Reading a nanobody interface on Protein yippee-like

The nanobody covers a compact surface of the metazoan target, Protein yippee-like. Along one strand, two glutamates and an arginine lead into a valine, followed by a leucine-rich turn, and a separate loop adds a phenylalanine and another glutamate. The surface is therefore partly charged and partly hydrophobic.

Target sequence: MVRISKPKTFQAYLDDCHRRYSCAHCRAHLANHDDLISKSFQGSQGRAYLFNSVVNVGCGPAEERVLLTGLHAVADIHCNCKTTLGWKYEQAFESSQKYKEGKYIIELNHMIKDNGWD

Starting nanobody: QVQLQESGGGLVQAGGSLRLSCVASGRNISDLLSVWFRQAPGKERKFVAAIGGDLAVYAESVKGRFTISRDNAKNTVHLQMNSLKPEDTAVYYCHSRKRGEKPKYWGKGTQVTVSS

The two are predicted to dock like this:
Amino acid sequence: MVRISKPKTFQAYLDDCHRRYSCAHCRAHLANHDDLISKSFQGSQGRAYLFNSVVNVGCGPAEERVLLTGLHAVADIHCNCKTTLGWKYEQAFESSQKYKEGKYIIELNHMIKDNGWD
Amino acid sequence: QVQLQESGGGLVQAGGSLRLSCVASGRNISDLLSVWFRQAPGKERKFVAAIGGDLAVYAESVKGRFTISRDNAKNTVHLQMNSLKPEDTAVYYCHSRKRGEKPKYWGKGTQVTVSS
Repeated sequence: MVRISKPKTFQAYLDDCHRRYSCAHCRAHLANHDDLISKSFQGSQGRAYLFNSVVNVGCGPAEERVLLTGLHAVADIHCNCKTTLGWKYEQAFESSQKYKEGKYIIELNHMIKDNGWD
Repeated sequence: QVQLQESGGGLVQAGGSLRLSCVASGRNISDLLSVWFRQAPGKERKFVAAIGGDLAVYAESVKGRFTISRDNAKNTVHLQMNSLKPEDTAVYYCHSRKRGEKPKYWGKGTQVTVSS
């Protein structure tokens, strides 16, 4: 039986991650810096980072939205603590934007860096 | 309940213009995301233009030639198509939906044929 990873204490951990991003509200681990693709994204309330993968998030239903770069189908993502974080790109309707599919944005206002601050 | 009727298609020579209309009933279009798609024979439906709030966006293949707009007084979404090319030949569909809702309504489509 193959299962998705389950949290040890109700959340997934990035135990091998040297530099990580965590939820600003509840400190749940969200993303490994190594999965950061771009710092040049925009969320609904400010700048956002694009990540290849994230943990401890739930997705809402996908819906079409008009974004500055075109029409996309996106699903809002939220932390386990229910803080809205950003969205997952489900579909891009322009070929130049398809690199975003399957990727996540998290707004800077919703995350903190809680590791190697050197 | 939103119902949609497209109109304005037809036969036009390359370089010409057409103005498509999508008339909604049942709801004010000012609150809706409105999208035009097109489908050429034997091909999948492709995005053309969308308008939501104050933002309009376009497929790369139509930027600079097509303009989407809303006329809230007439509850109508328009697609102004200039500098038409044979590659623009397709059935054009509109749909409109409120944010957070799945689309429930499509128009029947309007045929645009651009001859060379």

Nothing here is measured experimentally; structures and binding effects alike are computational predictions. Residues are numbered sequentially along each chain, without an antibody numbering scheme.

In the starting model, binder V35, F37 and F47 cover target L71 and F93, while L55 and V57 in CDR2 lie against target V66, L67, L68 and G70. Binder L33, H95 and R97 gather around target E64, and the backbone of binder G100 hydrogen-bonds to target E63. Each mutant is compared with the parent sequence, meaning the best design so far.

With A56I in CDR2, the modelled interface deteriorates. The alanine has no consistent contact with the target, and the mutant cannot be placed with confidence, so contacts do not explain the loss.

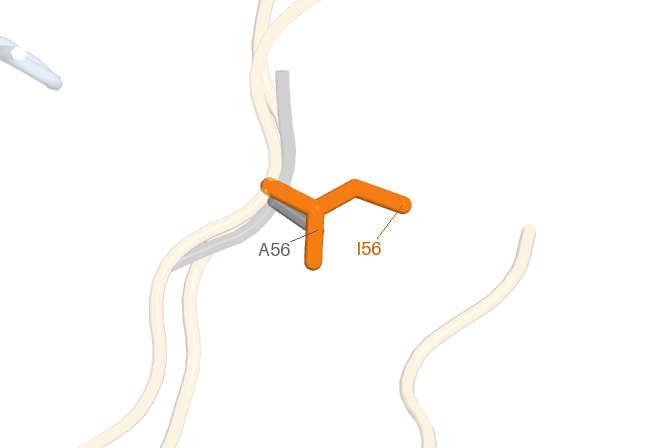
A56I, with no target residue near enough to draw; close-ups show the old side chain in gray, the new one in orange and target residues in blue. Dashes in these pictures mark polar contacts in a single prediction; the text follows the consensus of the predictions, so the two can differ.

L55Y+R97Q makes the modelled interface deteriorate sharply. In the parent sequence, L55 rests on target V66, L67 and L68, while R97 in CDR3 forms a salt bridge with target E64 and hydrogen-bonds to its backbone. The mutant has no reliable pose. Either a bulkier ring or the lost positive charge could be responsible.

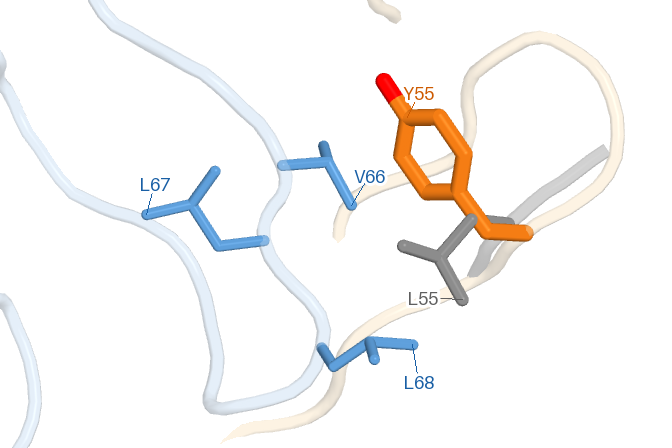
L55Y laid onto the earlier design's pose, beside target V66, L67 and L68.

The CDR2 edit G52E improves the modelled interface. Glycine only grazes target V66, whereas glutamate lies against it and hydrogen-bonds to its backbone, plausibly because the carboxylate can reach an exposed amide on the strand. Binder R99 also comes to rest on target R65, and binder E60 is no longer close to the like-charged target E94. This mutant becomes the parent sequence.

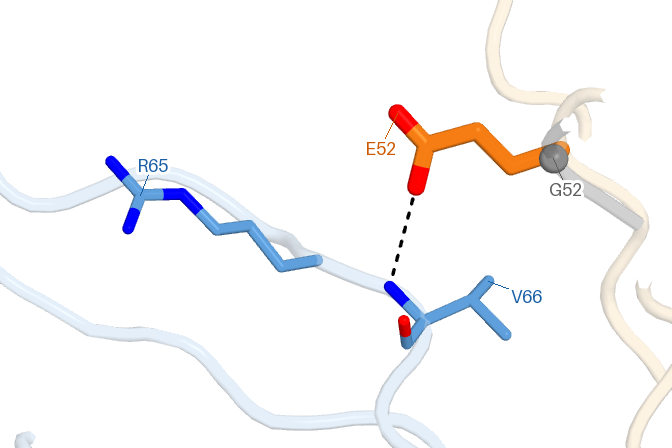
G52E with target R65 and V66.

L55M leaves the modelled interface essentially unchanged. Leucine and methionine both contact target V66 and L68 in this comparison, suggesting that the patch accepts either medium-sized hydrophobic side chain. Leucine stays.

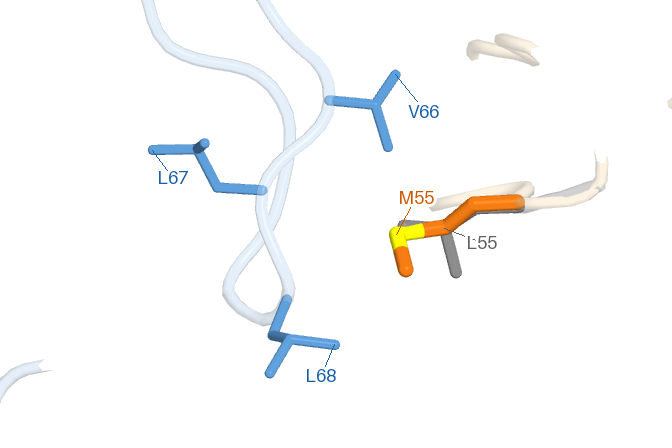
L55M with target V66, L67 and L68.

A50L+G100E brings a large deterioration of the modelled interface. In the parent sequence, A50 in CDR2 lightly brushes target V66 and L71, and G100 in CDR3 makes its backbone hydrogen bond to target E63. No dependable arrangement emerges for the mutant. Crowding at either position is possible, but the pair cannot tell us which edit matters.

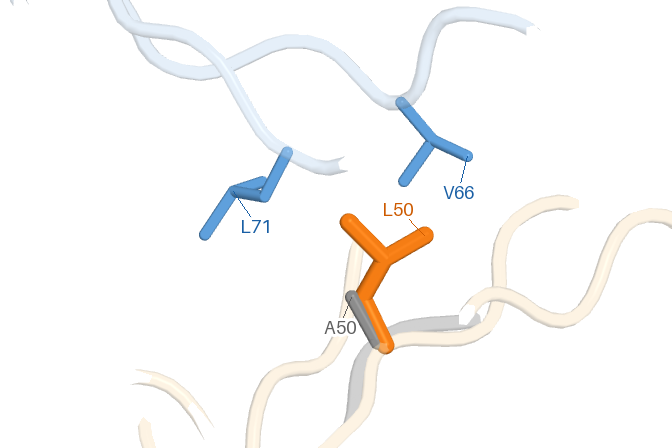
A50L laid onto the earlier design's pose, with target V66 and L71.

After A59F in CDR2, the modelled interface deteriorates. Alanine hardly reaches target E94, while phenylalanine presses against it, and binder E60 again sits near that acid. A nonpolar ring beside a carboxylate, together with charge repulsion, may outweigh the hydrogen bond that binder R97 gains to the backbone of target E64.

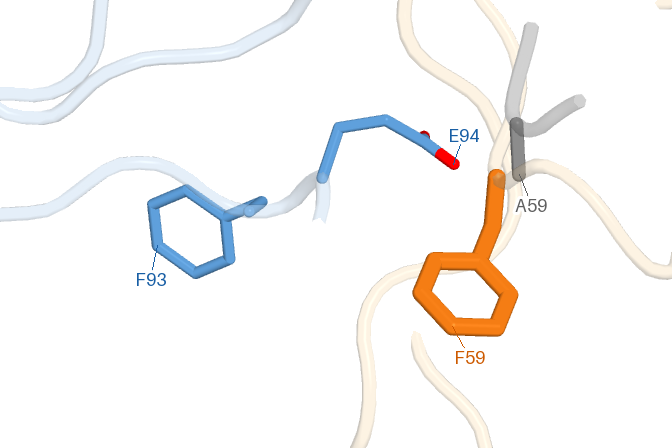
A59F with target F93 and E94.

E52M also causes the modelled interface to deteriorate. Methionine loses the hydrogen bond to the backbone of target V66 and scarcely meets that residue. Binder L55 loses contact with target L68, binder R99 no longer rests on target R65, and binder E60 approaches target E94. Taken with glycine, this suggests that position 52 benefits from a polar tip, and that length alone is insufficient.

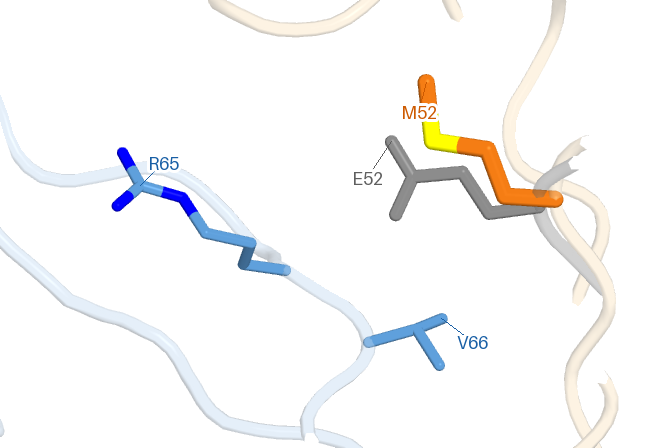
E52M with target R65 and V66.

With A50Y alone, the modelled interface deteriorates severely. Alanine's light contact with target V66 and L71 gives way to a complex that cannot be confidently positioned. Both larger residues tried here appear in poor mutants, consistent with limited room at position 50.

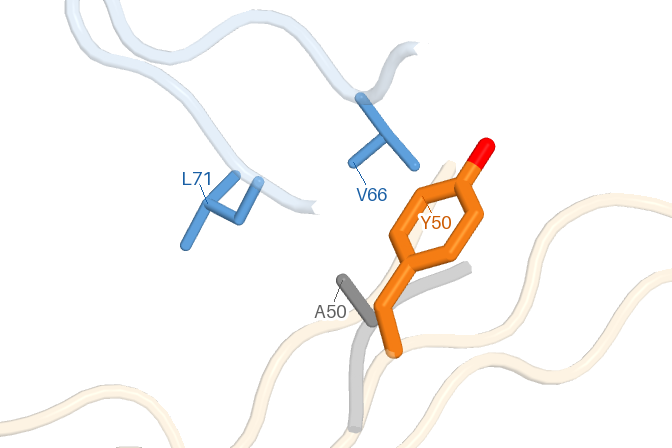
A50Y with target V66 and L71.

R97V produces a steep deterioration in the modelled interface. In the current parent sequence, the arginine lies against target E63 and forms its salt bridge there, having paired with E64 at the start. The mutant's placement is uncertain, but a short, uncharged valine could not form either ion pair.

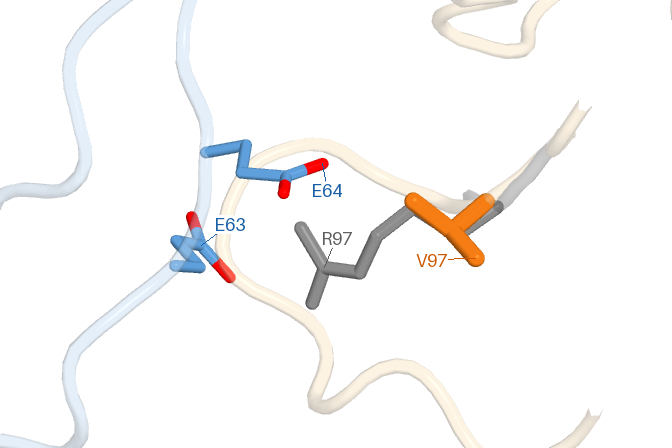
R97V laid onto the earlier design's pose, with target E63 and E64.

For I51E in CDR2, the modelled interface holds about steady. Both side chains have only marginal contact with target V66, which may be why so large a chemical change matters so little. The edit is not kept.

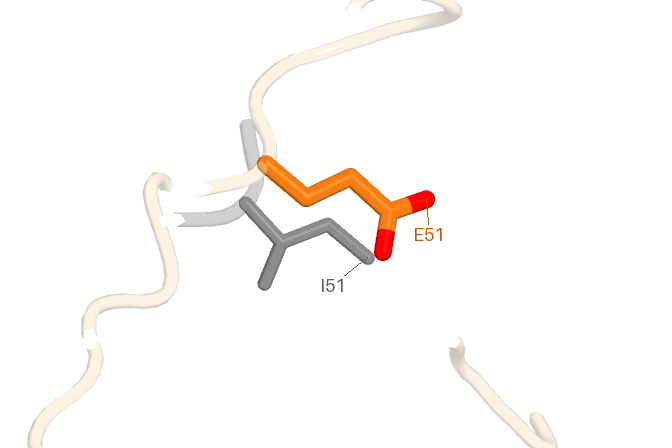
I51E, with no target residue close enough to draw.

G100D makes the modelled interface deteriorate greatly. Glycine bonds through its backbone to target E63, and the mutant finds no trustworthy pose. As with the earlier mutant containing G100E, the loop may need glycine's small size or flexibility, and an acid next to target E63 could add repulsion.

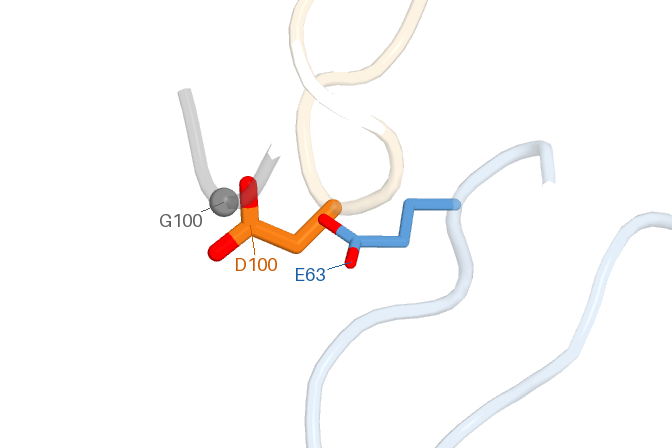
G100D laid onto the earlier design's pose, with target E63.

With N28P+R97K, the modelled interface improves. Position 28 in CDR1 has no stable target contact before or after. Lysine keeps the salt bridge to target E63, though without arginine's packing against it. Proline might stiffen CDR1, or lysine might fit the acidic site better, but neither edit is tested alone. Both pass into the parent sequence.

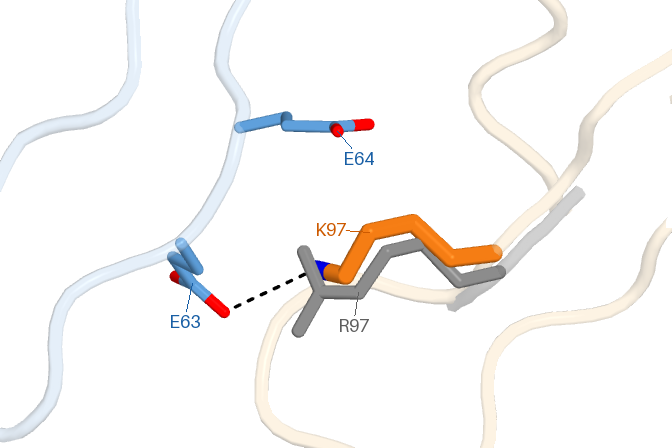
R97K with target E63 and E64.

Under K97H, the modelled interface deteriorates sharply. Lysine pairs with target E63, whereas the histidine mutant cannot be reliably placed. Histidine is shorter and mostly uncharged at neutral pH. Alongside the glutamine and valine mutants, it points to a need for reach and positive charge at position 97.

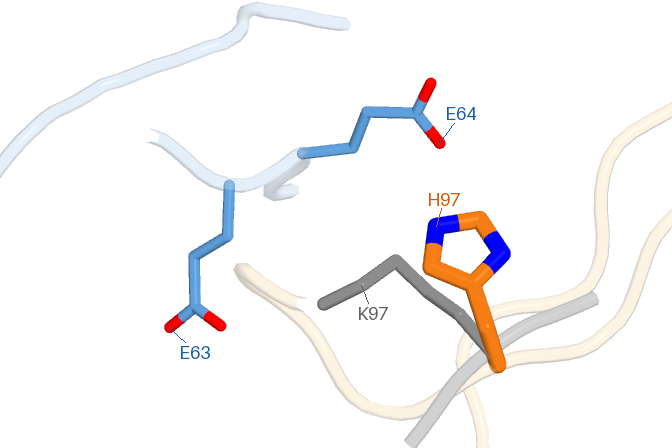
K97H laid onto the earlier design's pose, with target E63 and E64.

The CDR3 edit K102L improves the modelled interface. Neither lysine nor leucine makes a lasting contact with the target, so the contacts leave this gain unexplained. The edit joins the parent sequence.

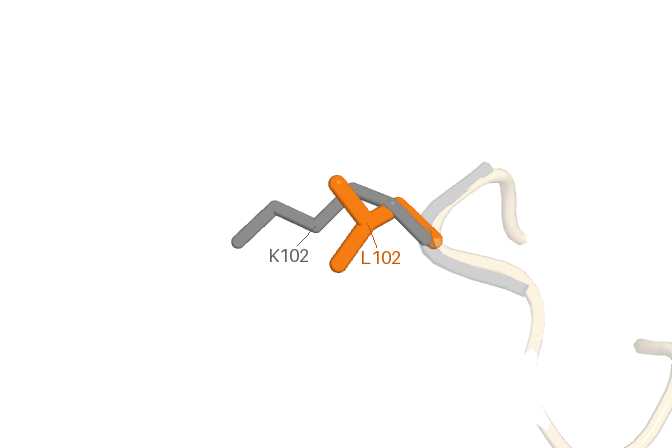
K102L, with no target residue near enough to show.

L33K+G100H leads to a large deterioration of the modelled interface. Binder L33 in CDR1 lies across target E64, R65 and V66; lysine retains E64 and V66 but loses R65, whose positive charge may repel it. H100 keeps the backbone hydrogen bond to target E63 and also bonds to it through its side chain, yet binder E52 loses its bond to the backbone of target V66. A local gain can thus accompany an overall loss, though neither edit can be singled out.

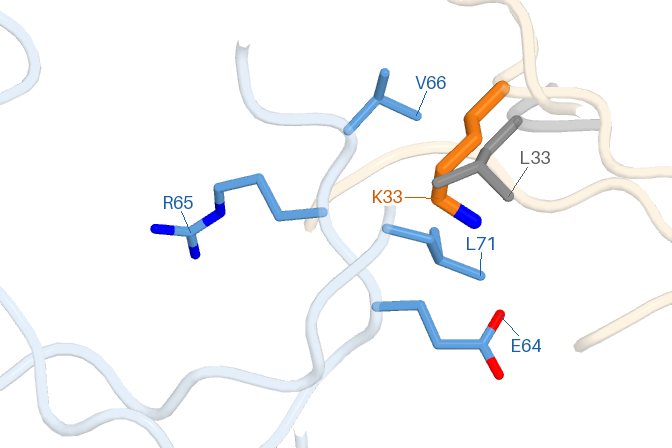
L33K with target E64, R65, V66 and L71.

D31E makes no appreciable difference to the modelled interface. Neither acid at this CDR1 position consistently reaches the target, and the charge is conserved. The parent sequence keeps aspartate.

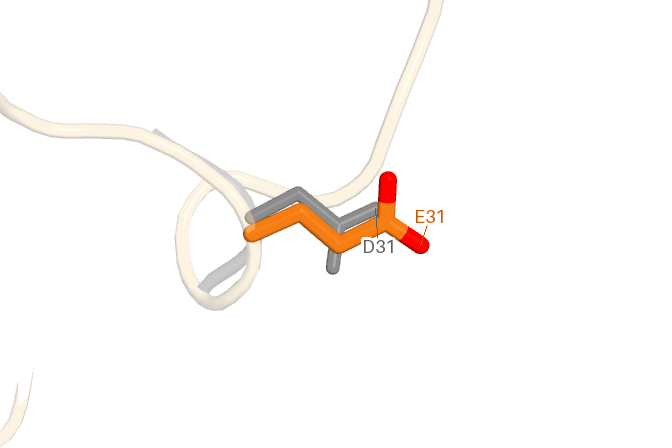
D31E, with no target residue close enough to show.

The best design overall carries N28P+G52E+R97K+K102L. Its modelled interface improves greatly on that of the starting nanobody, although confidence in the predicted interface is only moderate.

Final nanobody: QVQLQESGGGLVQAGGSLRLSCVASGRPISDLLSVWFRQAPGKERKFVAAIEGDLAVYAESVKGRFTISRDNAKNTVHLQMNSLKPEDTAVYYCHSKKRGELPKYWGKGTQVTVSS

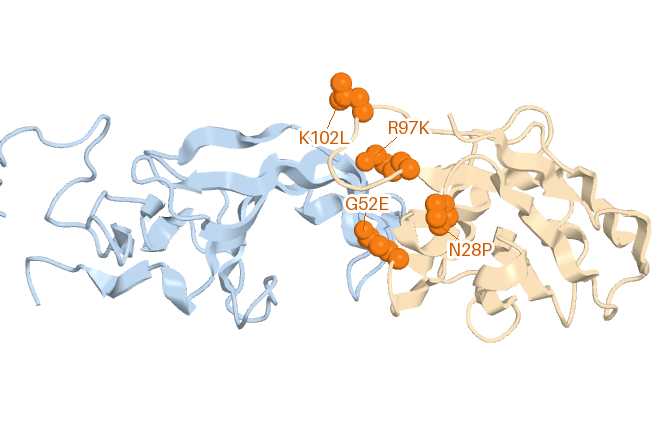
The whole final complex, with the target in pale blue, the binder in pale orange and side chains that differ from the start as orange spheres.

The predictions favor a binder that meets both chemical faces of this surface. On the charged side, they favor a long, positive side chain at binder position 97 opposite target E63, with glycine at 100 offering its backbone to the same acid. At binder position 52 they favor glutamate, which can hydrogen-bond to the backbone of target V66. Leucine at binder position 33 spans target E64 to V66, and leucine or methionine at 55 covers target V66 and L68. Binder V35, F37, F47 and V57 complete the hydrophobic contact and H95 bonds to target E64, although no mutant tests these positions. Binder P28 and L102 belong to the best design without a direct interface role.

The predictions argue against bulky replacements for the binder's alanines at 50, 56 and 59, against a neutral residue at 97 and against an acid at 100. Tyrosine at 55, lysine at 33 and histidine at 100 also deserve caution, though each is seen only together with another edit.